The starting design is a nanobody modelled against the dimerisation domain of a pyridine nucleotide-disulphide oxidoreductase from Halobacteria.

Target sequence: MTGESVHVPLALTANRHGRAVGQTVSGRPTEGGGVAGTAAVKAFDVEAARTGVLDHDDARAAGFDPVRKTVTAKSRAGYYPDGSDITITLTADRDSGRVLGGSLVSEYGEGAVHRSHALVGALMEETTVLELENYDLAYAPPFNTTWDPVLVAAKVLGGQLR

Starting nanobody: QVQLVESGGGLVQAGGSLRLSCAASGYSISNLNMGWYRQAPGKERELVAGIFVIGNIPYYADSVKGRFTISRDNAKNTVYLQMNSLKPEDTAVYYCAAQSPDEPRLIYWGQGTQVTVSS

Predicted complex (target, then binder):
Amino acid sequence: MTGESVHVPLALTANRHGRAVGQTVSGRPTEGGGVAGTAAVKAFDVEAARTGVLDHDDARAAGFDPVRKTVTAKSRAGYYPDGSDITITLTADRDSGRVLGGSLVSEYGEGAVHRSHALVGALMEETTVLELENYDLAYAPPFNTTWDPVLVAAKVLGGQLR
Amino acid sequence: QVQLVESGGGLVQAGGSLRLSCAASGYSISNLNMGWYRQAPGKERELVAGIFVIGNIPYYADSVKGRFTISRDNAKNTVYLQMNSLKPEDTAVYYCAAQSPDEPRLIYWGQGTQVTVSS
Repeated sequence: MTGESVHVPLALTANRHGRAVGQTVSGRPTEGGGVAGTAAVKAFDVEAARTGVLDHDDARAAGFDPVRKTVTAKSRAGYYPDGSDITITLTADRDSGRVLGGSLVSEYGEGAVHRSHALVGALMEETTVLELENYDLAYAPPFNTTWDPVLVAAKVLGGQLR
Repeated sequence: QVQLVESGGGLVQAGGSLRLSCAASGYSISNLNMGWYRQAPGKERELVAGIFVIGNIPYYADSVKGRFTISRDNAKNTVYLQMNSLKPEDTAVYYCAAQSPDEPRLIYWGQGTQVTVSS
């Protein structure tokens, strides 16, 4: 049973894109800020999500001075035996520290896609990496590390901006 | 329909490097999730690296992170796996795989290319 074979992410992205166009959203690198390119996929046995600006060339074209960091952290507390790696990449503006975009990848079911929502919120609020690293994200051993991978990435990238 | 042809495998000493190529025909890889699987004797086939349609986001299995790099060249319709710091444990047949986001249950496979890492 269940290998759900339904490919949904691009259709959902199109619907959300239509909704995002109807809203004033700050943080989009070009016009009106916002949720440029939020998408998710299940590819093979992997889940991935992206939001905002990923490429330095796109960030520079939008007038930012991009800095990027990729970190790997666990999906669950280290003593919980079935955790796996989540890889997260964040891009921020060097001058303002503003989060410009990011991506997450994990094994399917290990939480990369749902963690991307914190980044979407950060983009919509024009949050800096220093503010993001202080988000009070939920922790319990089967679902997270004490420092959520998003917070780890924000901390590492923030240290690079100093 | 999608045909995948791997090349670049061979025998290499531990610590060495190889670059695998996967030439695709019949479909543009720009619309496909692409991956490299490997299968060692007596083991199940495992995904070691992927590069996905949403923003060209890469994935790497824990055993190869920091050593392998996947990339794609849409103009040549080709995906690459740069394998550095090779270990005997990397010895396997490496398979290119393609998956459309629209039909995720269907995976297209190449014929495989042997990589052998001697100690």

Numbering runs sequentially along each chain rather than by an antibody scheme. All structures and outcomes here are computed, and none has been confirmed by experiment.

The binder gathers N33, Y37, L47, F52, A97, Q99 and I107 around F44, a loop residue of the target. In CDR2, I54, I57 and Y59 lie across target strands that carry V41, V46, A48, R50 and V105. Framework K65 forms a salt bridge with target D85. Every mutation is in the binder, and each mutant is compared with the parent sequence, the best design so far.

## Mutant 1

Problem: CDR3 residue D102 has no steady contact with the target. What does D to E at position 102 do?

Solution: The mutation is predicted to be neutral and is not kept. E102 also finds no lasting partner, so its extra length probably has little to act on.

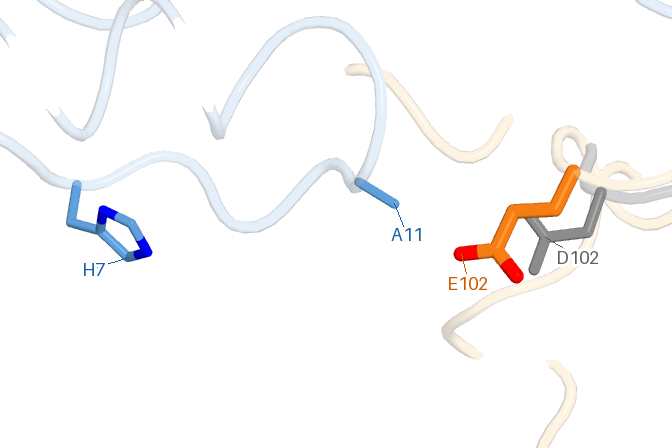
D to E at position 102 near target H7 and A11, with the old side chain gray, the new one orange and target residues blue. Each close-up shows one of several predicted models, with close polar atoms joined by dashes; the text counts only contacts that most of the models share.

## Mutant 2

Problem: N33 in CDR1 rests against target A43 and F44. How does N to H at position 33 fare?

Solution: It is a predicted gain and becomes the parent sequence. H33 keeps those contacts and reaches target V41, although binder F52 loses target A48. The flat ring likely covers this nonpolar patch better than a small amide.

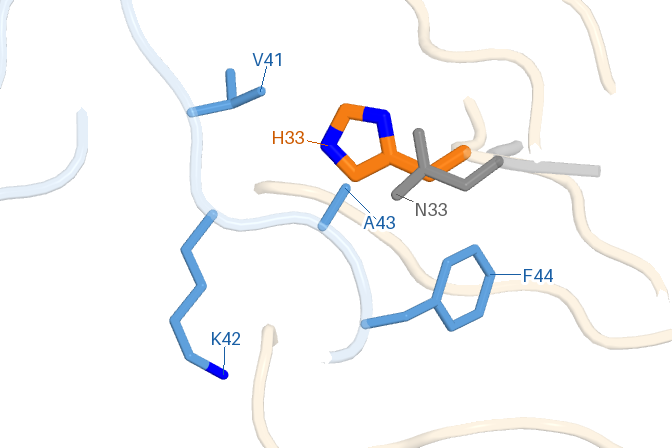
N to H at position 33, with target V41, A43 and F44.

## Mutant 3

Problem: G55 in CDR2 grazes target R50 and L54, while Q99 in CDR3 lies against target F44 and hydrogen-bonds to its backbone. What follows from G to L at position 55 with Q to E at position 99?

Solution: The pair is inferior by the score and is dropped. E99 preserves the F44 contacts. L55 meets target A48 and R50, the pose shifts, and binder I54 loses target A48 and A49. Crowding in CDR2 is plausible, but the two effects are not separated here.

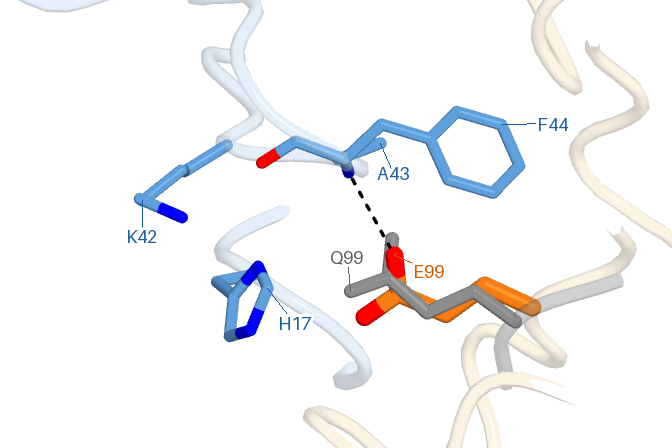
Q to E at position 99, with target K42, A43 and F44.

## Mutant 4

Problem: F52 in CDR2 contacts target A43, F44 and V46, and I107 in CDR3 contacts F44. What about F to Y at position 52 with I to L at position 107?

Solution: A large loss is predicted, so the parent sequence stays. Both new residues keep the old partners, yet the pose moves. A hydroxyl may suit this nonpolar site poorly, though the contacts do not establish a cause.

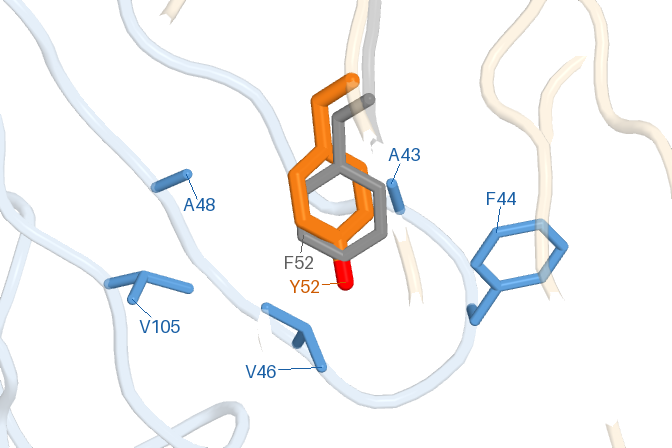
F to Y at position 52, with target A43, F44 and V46.

## Mutant 5

Problem: G55 only brushes target R50 and L54. What does G to L at position 55 do alone?

Solution: It is predicted to be deleterious and is discarded. L55 settles on target A48, A49 and R50, while binder I54 again loses A48 and A49 as the pose shifts. Leucine seems to compete with its neighbour for the same surface, which could also account for mutant 3.

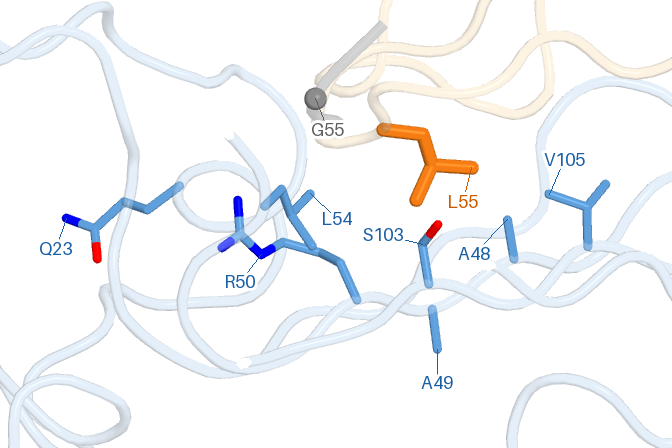
G to L at position 55, with target A48, A49, R50 and L54.

## Mutant 6

Problem: I57 in CDR2 touches target R50, S103 and V105, and I107 touches target F44. How do I to L at position 57 and I to F at position 107 compare?

Solution: This mutant is a predicted loss and is not retained. L57 gives up R50, while F107 stays on F44. Even a new salt bridge from binder D102 to target R28 does not compensate. Either change of shape could be responsible.

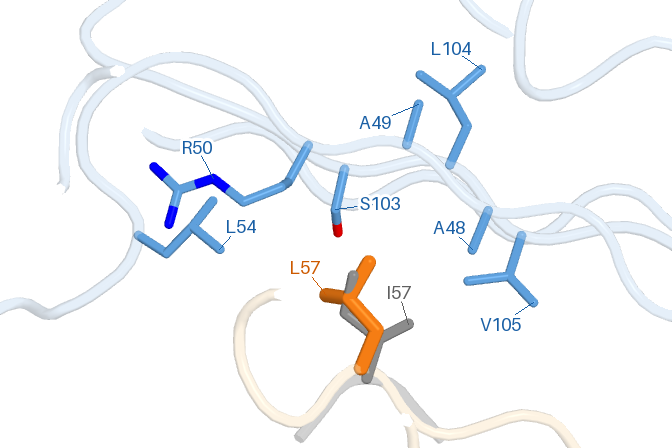
I to L at position 57, with target R50, S103 and V105.

## Mutant 7

Problem: Binder I54 spans target V41, A48, A49 and R50, and Q99 holds the backbone of target F44. What results from I to L at position 54 with Q to N at position 99?

Solution: The score ranks this pair inferior, leaving the parent sequence unchanged. Binder L54 trades target A49 for A39 and A40, and the shorter N99 keeps the hydrogen bond. These contacts offer no clear explanation.

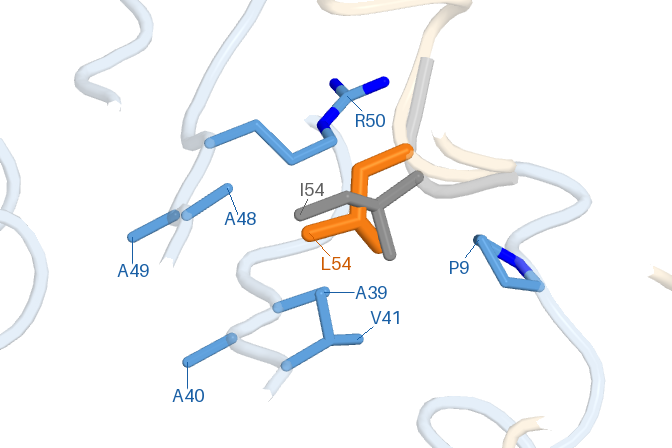
I to L at position 54, with target A39, A40, V41, A48, A49 and R50.

## Mutant 8

Problem: The ring of F52 sits on target A43, F44 and V46. What is the effect of F to G at position 52?

Solution: The mutation is predicted to be strongly deleterious and is dropped. G52 makes no steady contact, and the binder repositions. Removing the side chain probably leaves a gap over a hydrophobic patch.

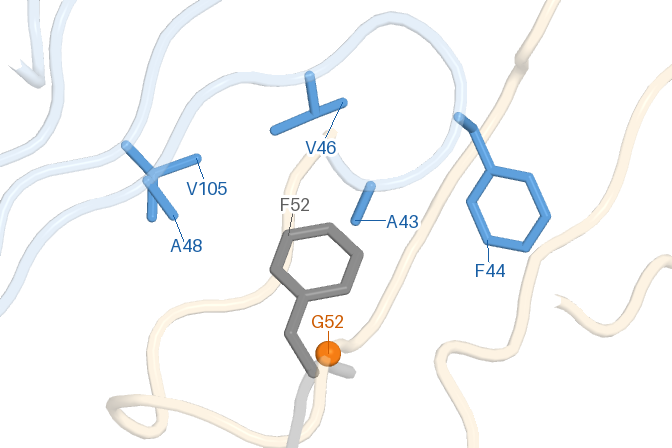
F to G at position 52, with target A43, F44 and V46.

## Mutant 9

Problem: F52 covers target A43, F44 and V46, while G55 skims target R50 and L54. What comes of F to L at position 52 with G to D at position 55?

Solution: The pair is superior by the score, and both mutations enter the parent sequence. D55 lies against target R50 and L54 and forms a salt bridge with R50. L52 makes only light contacts, and binder Y59 gains target E107. The charge pairing is a likely contributor, though it is not tested alone.

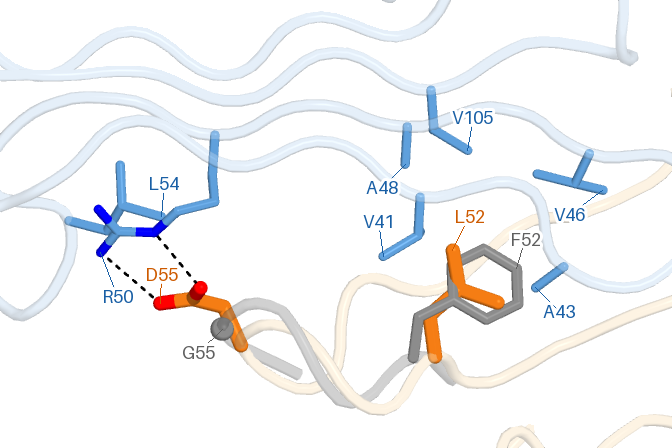
F to L at position 52 and G to D at position 55, with target A43, V46, R50 and L54.

## Mutant 10

Problem: H33 touches target V41, A43 and F44, and D55 pairs with target R50. What happens with H to N at position 33 and D to G at position 55?

Solution: A loss is predicted, so H33 and D55 stay. N33 misses V41, G55 cannot bridge to R50, and binder D62 loses a salt bridge with target K74. L52 apparently cannot make up for both reversions.

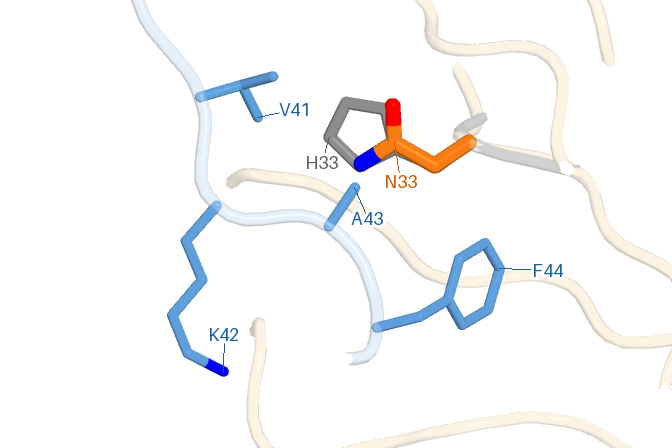
H to N at position 33, with target V41, A43 and F44 and the old binder laid onto the new pose.

## Mutant 11

Problem: M34 and G35 in CDR1 have only glancing contact with target F44. How do M to L at position 34 and G to N at position 35 fare?

Solution: They are far inferior by the score and are discarded. The model cannot place this binder reliably, so there are no contacts to interpret. The pair may disturb the nanobody's core or crowd the space for F44.

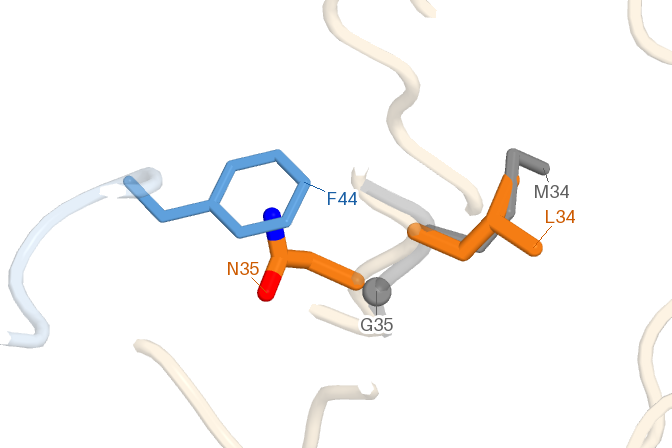
M to L at position 34 and G to N at position 35, laid onto the parent's pose beside target F44.

## Mutant 12

Problem: D55 bridges to target R50, and Y59 in CDR2 lies across target V46, V105 and E107. What do D to E at position 55 and Y to L at position 59 bring?

Solution: They bring a large predicted loss and are not kept. E55 retains the salt bridge, but L59 holds only V46. The pose shifts, and binder D62 parts from target K74. Losing the broad ring may matter most, although the longer acid could contribute.

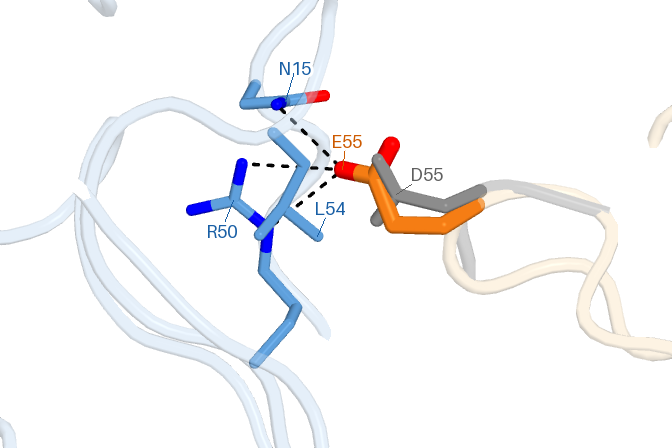
D to E at position 55, with target R50 and L54 and the old binder laid onto the new pose.

## Mutant 13

Problem: H33 and Q99 both touch target A43 and F44, with H33 also on V41 and Q99 bonded to the F44 backbone. What about H to Y at position 33 with Q to V at position 99?

Solution: The combination is predicted to be severely deleterious and is dropped. No dependable pose emerges. Tyrosine may be too large here, and valine's side chain cannot hydrogen-bond, but both reasons are conjecture.

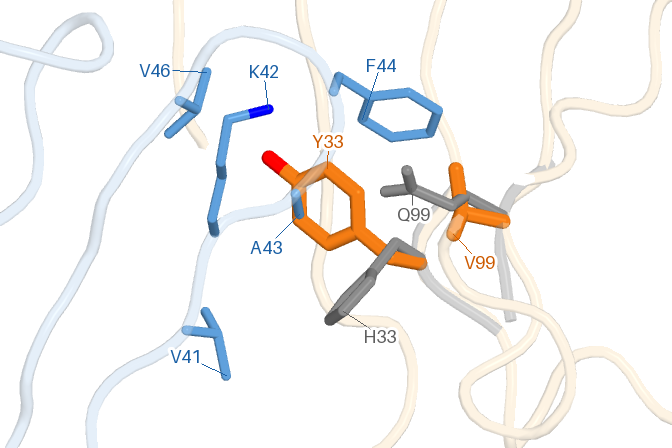
H to Y at position 33 and Q to V at position 99, laid onto the parent's pose beside target V41, A43 and F44.

## Mutant 14

Problem: I57 now contacts target S103 and V105, and I107 borders target F44. What follows from I to L at position 57 with I to S at position 107?

Solution: The result is a predicted loss, and the parent sequence stands. L57 keeps its partners, but S107 and binder A97 are no longer on F44. Thinner cover for that ring is a plausible cause, though L57 also appears in the inferior mutant 6.

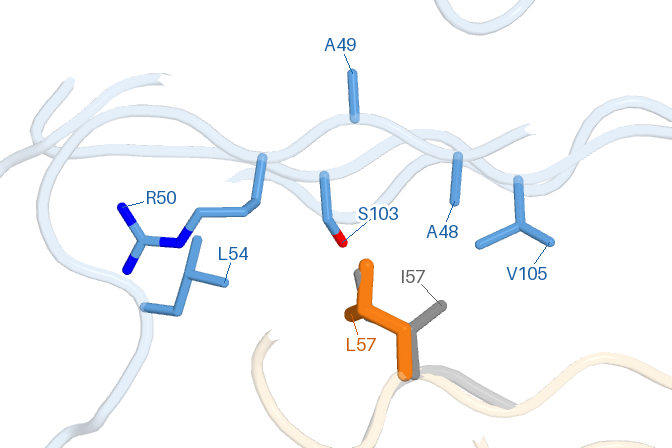
I to L at position 57, with target R50, S103 and V105.

## Mutant 15

Problem: L52 lightly touches target V41, A43, V46 and A48, and D55 pairs with target R50. How do L to Y at position 52 and D to L at position 55 perform?

Solution: The score ranks them far inferior, and neither is kept. Y52 reaches target A43, F44 and V46, while L55 meets A48, R50 and V105 with no salt bridge. The pose shifts, and binder I54 loses target A48. As in mutant 5, leucine may be displacing its neighbour, and Y52 may add to the cost.

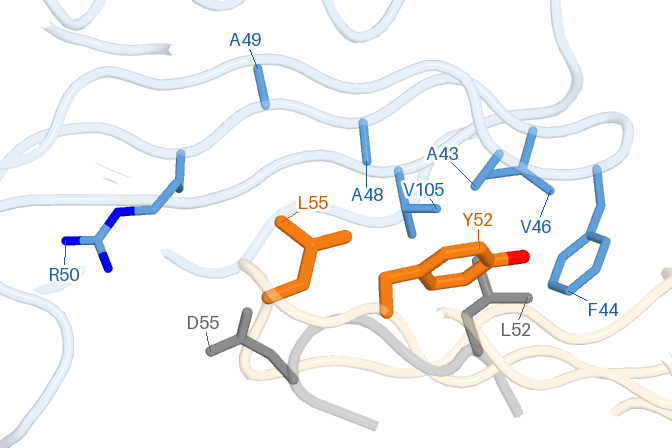
L to Y at position 52 and D to L at position 55, with target F44, V46, A48 and R50.

## Mutant 16

Problem: V53 in CDR2 has no steady target contact, while Q99 touches target A43 and F44 and bonds to the F44 backbone. What results from V to L at position 53 with Q to E at position 99?

Solution: The pair is predicted to be beneficial and becomes the parent sequence. L53 stays off the target, and E99 keeps the F44 contacts. Binder L52 now meets target F44, and binder I54 adds A39 and A40. CDR2 may be seated better, but neither mutation can take sole credit.

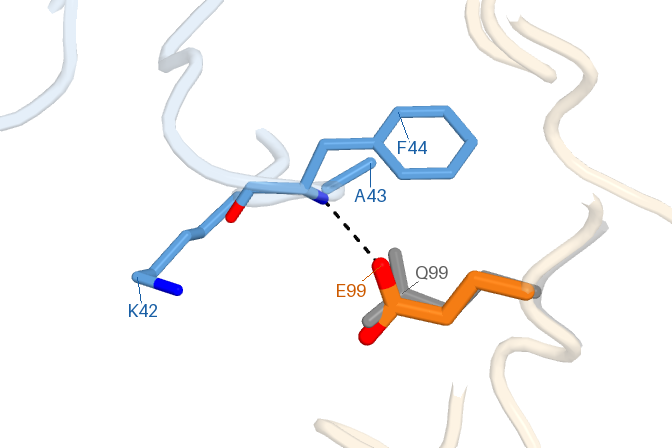
Q to E at position 99, with target K42, A43 and F44.

## Mutant 17

Problem: A98 in CDR3 just grazes target F44. What does A to K at position 98 do?

Solution: It causes a large predicted loss and is discarded. K98 also only grazes F44, yet the pose changes. The contacts leave this unexplained, though a long, charged side chain might distort the base of CDR3.

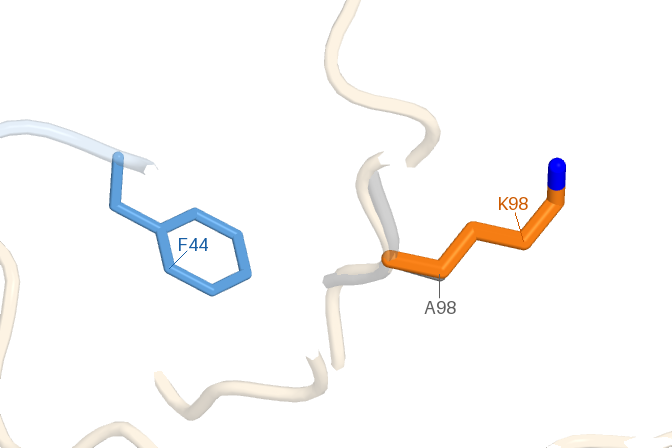
A to K at position 98, with target F44 and the old binder laid onto the new pose.

## Mutant 18

Problem: L52 rests on target F44, and I57 on target S103 and V105. What comes of L to T at position 52 with I to M at position 57?

Solution: This mutant is far inferior by the score and is dropped. T52 touches target V41 instead of F44, M57 loses V105, and binder D62 loses its bridge to target K74. Reduced hydrophobic contact at either position could explain the loss.

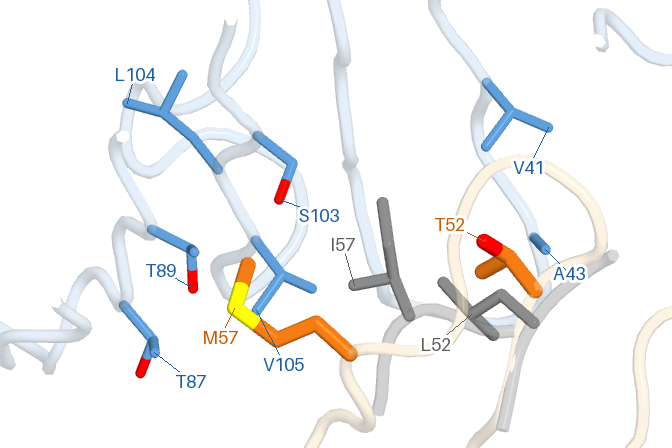
L to T at position 52 and I to M at position 57, with target V41, A43, S103 and V105.

## The overall best design

Mutant 16 is the best design, carrying H33, L52, L53, D55 and E99. It is far superior to the start by the score, and its interface is predicted with confidence.

Final sequence: QVQLVESGGGLVQAGGSLRLSCAASGYSISNLHMGWYRQAPGKERELVAGILLIDNIPYYADSVKGRFTISRDNAKNTVYLQMNSLKPEDTAVYYCAAESPDEPRLIYWGQGTQVTVSS

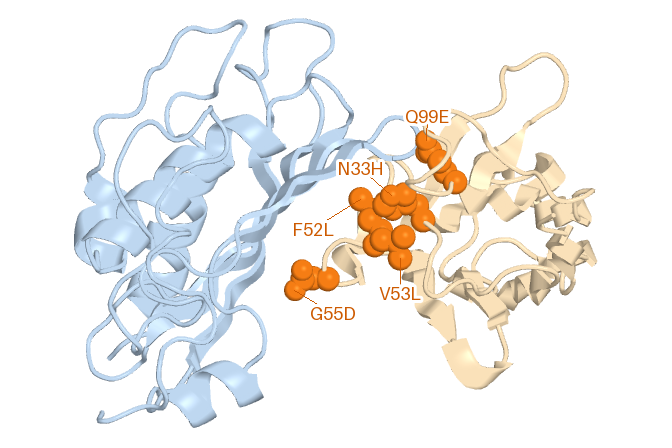
The final complex, with the target pale blue, the binder pale orange and side chains that differ from the start as orange spheres.

## What this target wants

The predictions favor enclosing target F44 with binder H33, Y37, I107 and a sizeable hydrophobic residue at 52, while E or Q at 99 hydrogen-bonds to its backbone. Along the target strands, they favor binder I54 over V41 and A48, I57 on S103 and V105, and the broad Y59 across V46, V105 and E107. Acidic D55 complements target R50, and framework D62 and K65 pair with target K74 and D85.

The clearest things to avoid, each tested alone, are glycine at 52, leucine at 55 and lysine at 98. Paired mutations also suggest caution with tyrosine or threonine at 52, replacements for I57, Y59 or I107, and changes at 34 and 35.